# Side-chain replacements in a minibinder against an AsnC-type protein

A helix-borne tryptophan is the landmark of this site, lying beside a run of nonpolar side chains and a β-strand open to backbone pairing. The target is an HTH AsnC-type domain-containing protein from Thermoprotei, possibly a single domain of it. All structures and binding effects described here were predicted by computation and are not experimental results.

Target sequence: MPLKEVKNEALDELDLKIIEALKNNSRSKVSDIAKNLRKPRTTIMQRIKKLEERGVIRKYTVDINPQSLGFNYYAYIMIKVRKGVGVKLDQIQLARKIVNETRSRNDLPLVEEASIVTGAYDIILRAWVRTWEELSKFLLKYLPSIEEVESTETFMVLQKEPQNT

Starting binder, 78 residues: ELYEEFADLFEDASDMDPDELYEFFEDLFDLVLEYLEEPGSASFEREFEFNDDHVFEIEVKFDPGGNFELKFKIRRIR

Predicted starting complex, target first:
């Protein structure tokens, strides 16, 4: 399924500075942003509101240390999808299946993203893993049970840059 | 030395049941982390057949130049 283009009005320089301030600290007070940018507080408030309404700011969230939630390992899992007559799921449908099923099971890795890609593989999963038993079940039992999975290759992440993210 | 620990680990794994392979993965990953601190040159490959129609392939490679690979690959057998 192709990406849909959503046309947005161009962001001006003030909009970009506000976005940067919020990326550095989304709990910044509007008054502090306004002071630093030398603009009225009401101007900054209205710009932020418009950025939210236009969907430029999609949501506010937190970045949680996954190890605090028991996730000790991070992995990229490449999947080659079987093609040909009789294949029931394409790569988009397979990626959705995997994300949905792993989200509902706490004995499998947490798949935070599945990407449909070009190249030697068709799907790249990014997954947080609690234990080696969990990963083993995913690689040796769960994925092999799916008819459309031809092969997989797993890369365990040794270190992320920037560190401590 | 850590090289001999890798060799022993891979040899001990030759008869493992797939349900037990998670212990091998854990030990292997721990050795890899230790080896990155004291690099040498080594290459290990092993295949495990399971479910009658799948192969699990493991490849570990290091050299003193900092090249390192650890791969877990699974494919169907026709």

At the start, the binder's second helix covered the target's Trp132, Leu140 and Leu158, while its third strand paired with the target backbone between Glu150 and Thr154. Each design was built on the running best and compared with it. All replacements were in the binder.

## 1. F25Y+R75T

Phe25 lay against the target's Trp132, Ser136 and Leu140, and Arg75 grazed Glu150 and Ser151. The design performed on par with the start in silico and was not kept. Thr75 settled against Ser151, but Tyr25 lost Leu140 and binder Phe68 lost Leu158, so gains and losses may have cancelled.

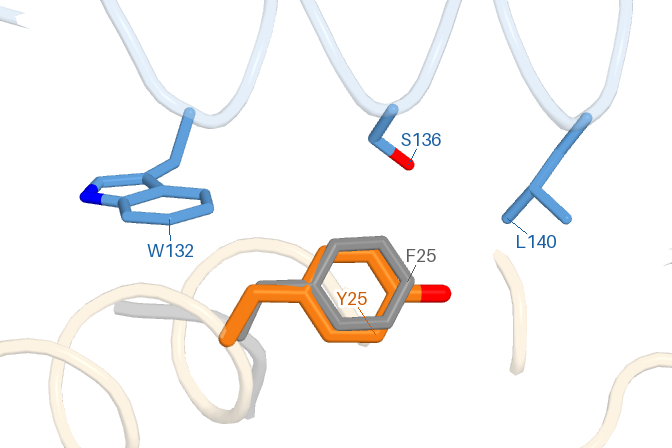
F25Y beside Trp132, Ser136 and Leu140, with the old side chain gray, the new one orange and target residues blue. Each close-up shows one of several predicted models, with close polar atoms joined by dashes; a bond that most other predictions lack is treated as absent in the text.

## 2. H54W+F56L

On the second strand, His54 touched the target's Pro144 and Phe56 touched Leu140. This pair outperformed the start in silico and became the running best. Trp54 spread across Pro144, Val149 and Glu150, whereas Leu56 had no stable contact. The broad indole plausibly covered more nonpolar surface, although neither replacement was tested alone.

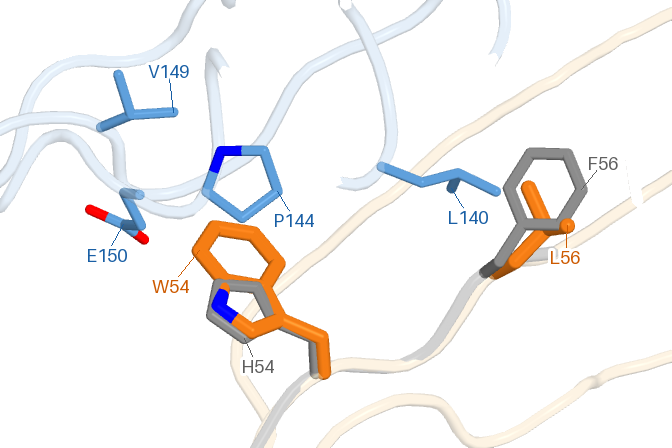
H54W+F56L with target Leu140, Pro144, Val149 and Glu150.

## 3. Y22P+I74V

Tyr22, early in the second helix, rested on the target's Trp132 and Glu133. Ile74 touched Pro144 and Thr152 and paired with the latter's backbone. In silico the design outperformed the running best and took its place. Pro22 added Ser136, Val74 kept only the backbone bond, and binder Asp19 lost its salt bridge to Lys141. Smaller side chains may have eased the fit, but the contacts gave no clear explanation.

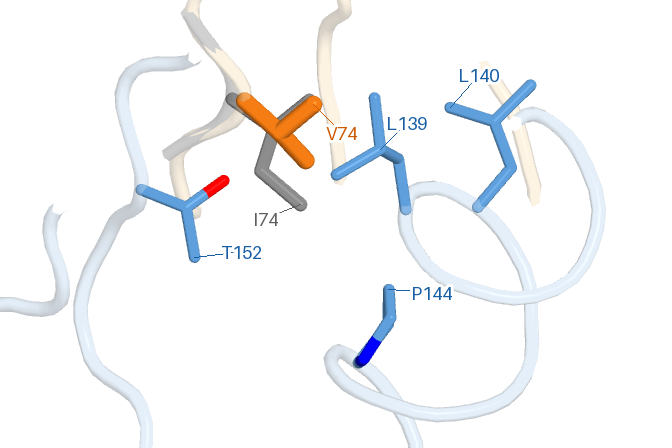
I74V among target Leu139, Leu140, Pro144 and Thr152.

## 4. E26R+V74L

Helical Glu26 leaned on the target's Trp132, and Val74 was hydrogen-bonded to the Thr152 backbone. The combination underperformed in silico and was dropped. Arg26 formed a salt bridge with Glu133 and Leu74 reached Leu139 and Leu140, yet binder Leu56 lost Leu140. The larger Leu74 may have crowded its neighbor.

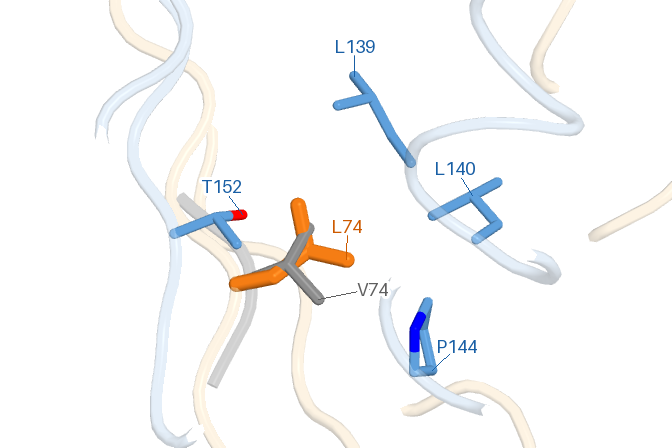
V74L facing target Leu139, Leu140, Pro144 and Thr152.

## 5. L33Y+K73R

Leu33, on the second helix, brushed the target's Leu158, while binder Lys73 only skimmed Thr152 and Glu153. The design underperformed by a wide margin in silico. Tyr33 lightly touched Val157 and Leu158, and Arg73 remained as peripheral as the lysine. A rigid ring might have fitted poorly at 33, but such small contact changes did not explain the drop.

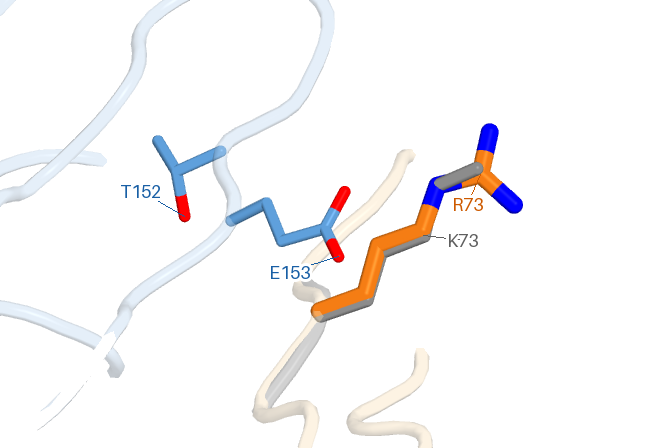
K73R near target Thr152 and Glu153.

## 6. P22Y+L36M

Pro22 contacted the target's Trp132, Glu133 and Ser136, and loop residue Leu36 met Leu158. The in silico result was essentially unchanged, and the running best stayed. Tyr22 gave up Ser136, the Asp19 salt bridge to target Lys141 returned, and Met36 held Leu158. Both positions appeared to allow some variety.

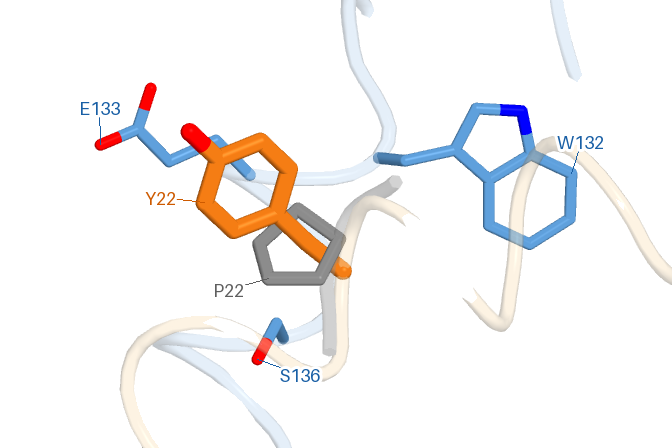
P22Y against target Trp132, Glu133 and Ser136.

## 7. L70R+F72Y

On the pairing strand, Leu70 grazed the target's Thr154, while Phe72 bonded to that residue's backbone and lay against it and Met156. Together the replacements underperformed in silico. Tyr72 preserved those contacts and Arg70 reached Met156, while target Leu158 exchanged binder Phe68 for Leu33. Placing a charge and a hydroxyl in nonpolar surroundings may have cost more than the packing returned.

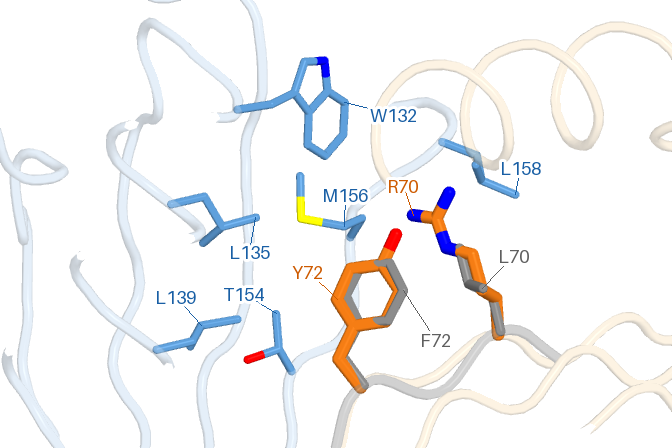
L70R+F72Y near target Trp132, Leu139, Thr154 and Met156.

## 8. F29L+R75K

Helical Phe29 spanned the target's Tyr73, Trp132, Met156 and Leu158, whereas Arg75 had only glancing contact with Glu150 and Ser151. In silico, this design underperformed heavily. Lys75 behaved like the arginine, but Leu29 reached only Tyr73 and Trp132. The likeliest cause was the missing ring, which had linked the target's helix and strand surfaces.

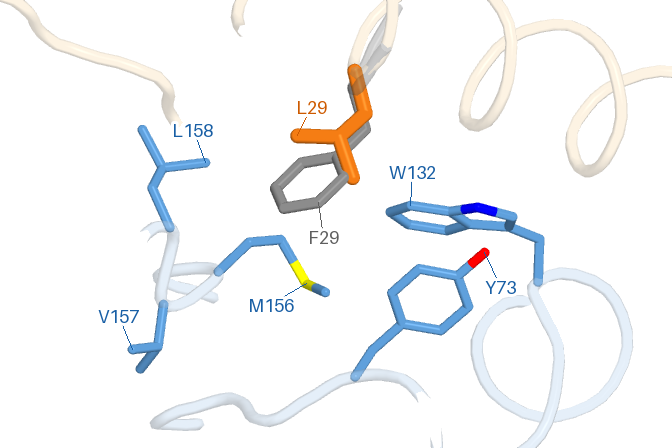
F29L amid target Tyr73, Trp132, Met156 and Leu158.

## 9. K71R+F72T

Lys71 lay along the target's Glu153, next to Phe72 on Thr154 and Met156. The running best held, as the design underperformed in silico. Arg71 made a salt bridge with Glu153 and Thr72 kept the backbone bond, but Thr72 lost Met156 and binder Phe68 lost Leu158. An exposed ion pair probably could not repay the lost nonpolar packing.

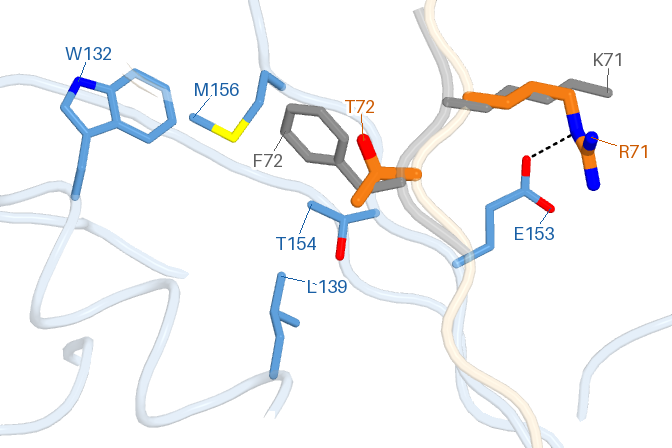
K71R+F72T with target Glu153, Thr154 and Met156.

## 10. L21I+E26R

In the second helix, Leu21 lightly met the target's Ser136 and Leu140, and Glu26 sat against Trp132. This pairing underperformed in silico. Ile21 packed against Leu140, and Arg26 stayed on Trp132 without a salt bridge. The contacts showed no cause, though E26R was shared with design 4, making it a suspect in both.

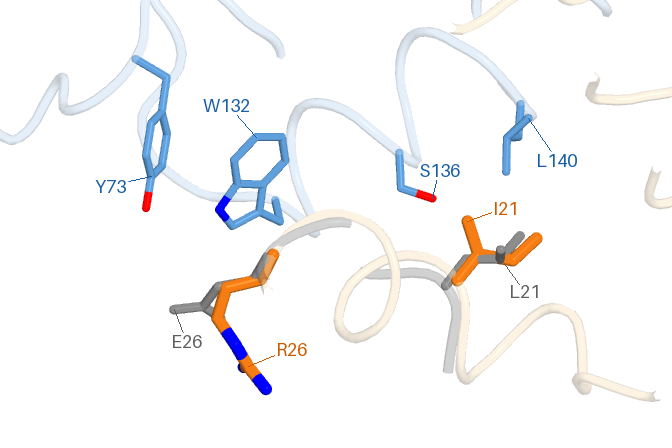
L21I+E26R near target Tyr73, Trp132, Ser136 and Leu140.

## 11. F29Y+F68A

Phe29 covered the target's Tyr73, Trp132, Met156 and Leu158, and Phe68 on the third strand also pressed on Leu158. The design outperformed the running best in silico, and both replacements were carried forward. Tyr29 retained the ring's partners, while Ala68 scarcely reached Leu158. Binder Leu33 now packed on Leu158, Glu69 met Phe155, and Leu70 formed a backbone bond with Met156, although Arg76 lost its bond to Glu150. Removing bulk at 68 may have let this end of the strands close together.

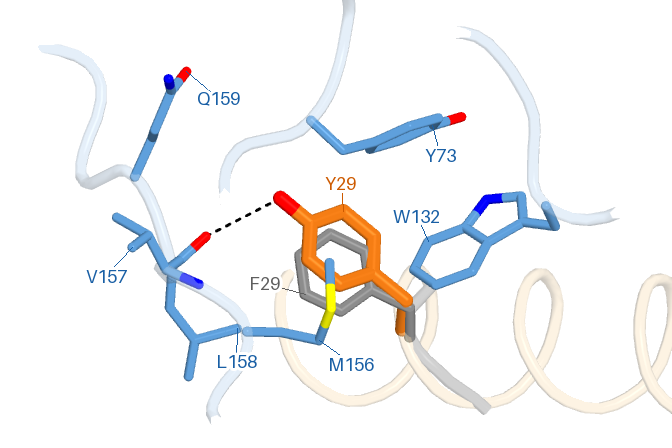
F29Y surrounded by target Tyr73, Trp132, Met156 and Leu158.

## 12. P18V+D27G

Neither Pro18 nor Asp27, both in the second helix, touched the target consistently. The design ran level with the running best in silico and was set aside. Val18 just reached target Leu140 and Gly27 made no lasting contact, suggesting that both lay outside the interface core.

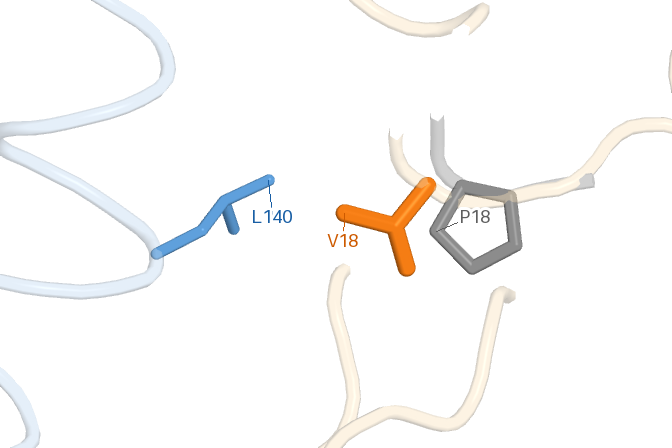
P18V near target Leu140.

## 13. L33M+G65D

Leu33 rested on the target's Leu158, and loop residue Gly65 had no regular partner. No clear difference emerged in silico, so neither replacement was retained. Met33 kept Leu158, apparently an adequate flexible substitute, and Asp65 stayed clear of the target. Binder Arg78 gained a salt bridge to Glu150, while Tyr29 lost Met156.

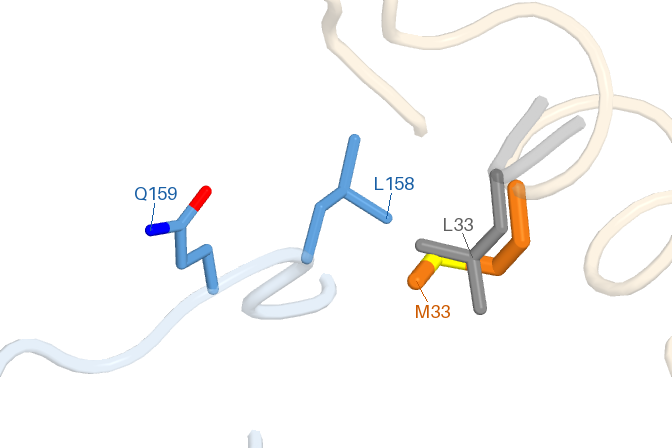
L33M beside target Leu158 and Gln159.

## 14. M16Y+F50V

Met16, in a loop, made no persistent target contact, while Phe50 on the first strand covered Leu140 and Pro144. In silico the design roughly matched the running best, which stood. Val50 kept only Leu140, which Tyr16 now brushed and binder Val74 also packed against. These neighbors may have compensated for the lost ring.

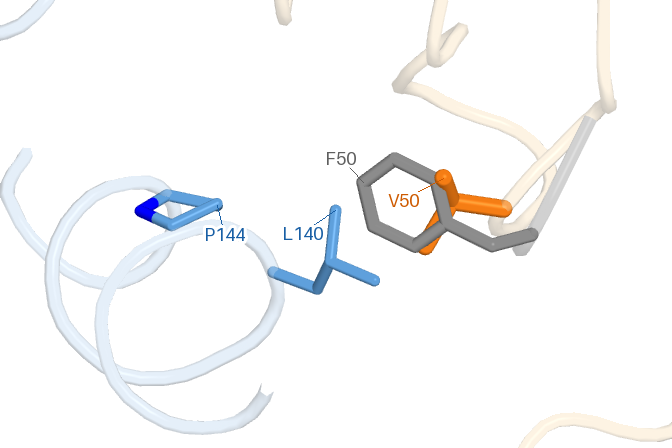
F50V with target Leu140 and Pro144.

## 15. P22Y+L33M

Pro22 sat on the target's Trp132, Glu133 and Ser136, and Leu33 on Leu158. Performance in silico was again about even, leaving the running best in place. Tyr22 lost Ser136, Met33 held Leu158, the Asp19 bridge to target Lys141 reappeared, and binder Tyr29 slipped off Met156. With tyrosine tolerated twice at 22, the gain in design 3 seemed more likely to have come from I74V.

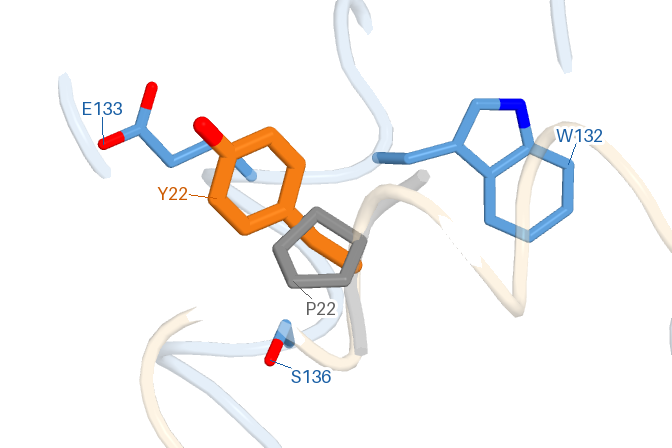
P22Y next to target Trp132, Glu133 and Ser136.

## 16. K71F+V74Q

Lys71 now lay on the target's Glu153 and Phe155, forming a salt bridge with the glutamate, and Val74 paired with the Thr152 backbone. The design underperformed in silico and was discarded. Phe71 kept only Phe155, while Gln74 added hydrogen bonds to Thr152 and the Leu139 backbone. Binder Leu56 lost Leu140, as in design 4, and Leu70 lost its backbone bond to Met156. Crowding at 74 and the missing salt bridge could both have contributed.

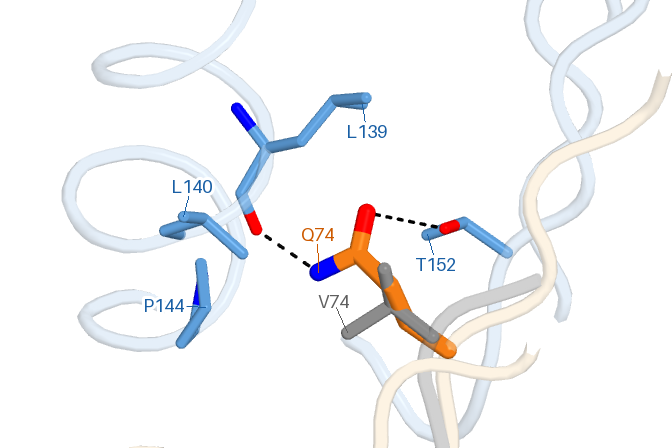
V74Q among target Leu139, Leu140, Pro144 and Thr152.

## The resulting binder

Design 11 was the overall best, carrying Y22P+F29Y+H54W+F56L+F68A+I74V. It far outperformed the start in silico, and its interface was predicted with confidence.

Final sequence: ELYEEFADLFEDASDMDPDELPEFFEDLYDLVLEYLEEPGSASFEREFEFNDDWVLEIEVKFDPGGNAELKFKVRRIR

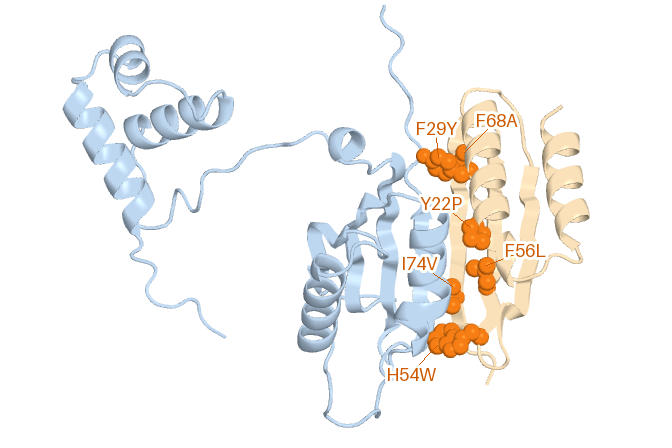
The final complex, with the target pale blue, the binder pale orange and side chains that differ from the start as orange spheres.

## What the predictions favored

Because replacements came in pairs, these preferences remain inferences. On the binder's helix, the predictions favored an aromatic ring at 29 spanning target Tyr73, Trp132, Met156 and Leu158, with another at 25 on Trp132. Leucine or methionine suited 33 and 36 beside Leu158, and position 22 accepted proline or tyrosine.

On the binder's sheet, they favored tryptophan at 54 over target Pro144 and Val149, with nonpolar residues at 50 and 56 against Leu140. Backbone pairing from 70, 72 and 74 to target Met156, Thr154 and Thr152 fared best with phenylalanine at 72, lysine at 71 facing Glu153, and small side chains at 68 and 74.

The changes to avoid, on this computed evidence, were removing the ring at 29, enlarging 74, adding polarity at 70 or 72, placing arginine at 26, and combining tyrosine at 33 with arginine at 73. Extra salt bridges did not reliably improve predicted binding, which appeared to depend more on uncrowded nonpolar packing around well-paired strands.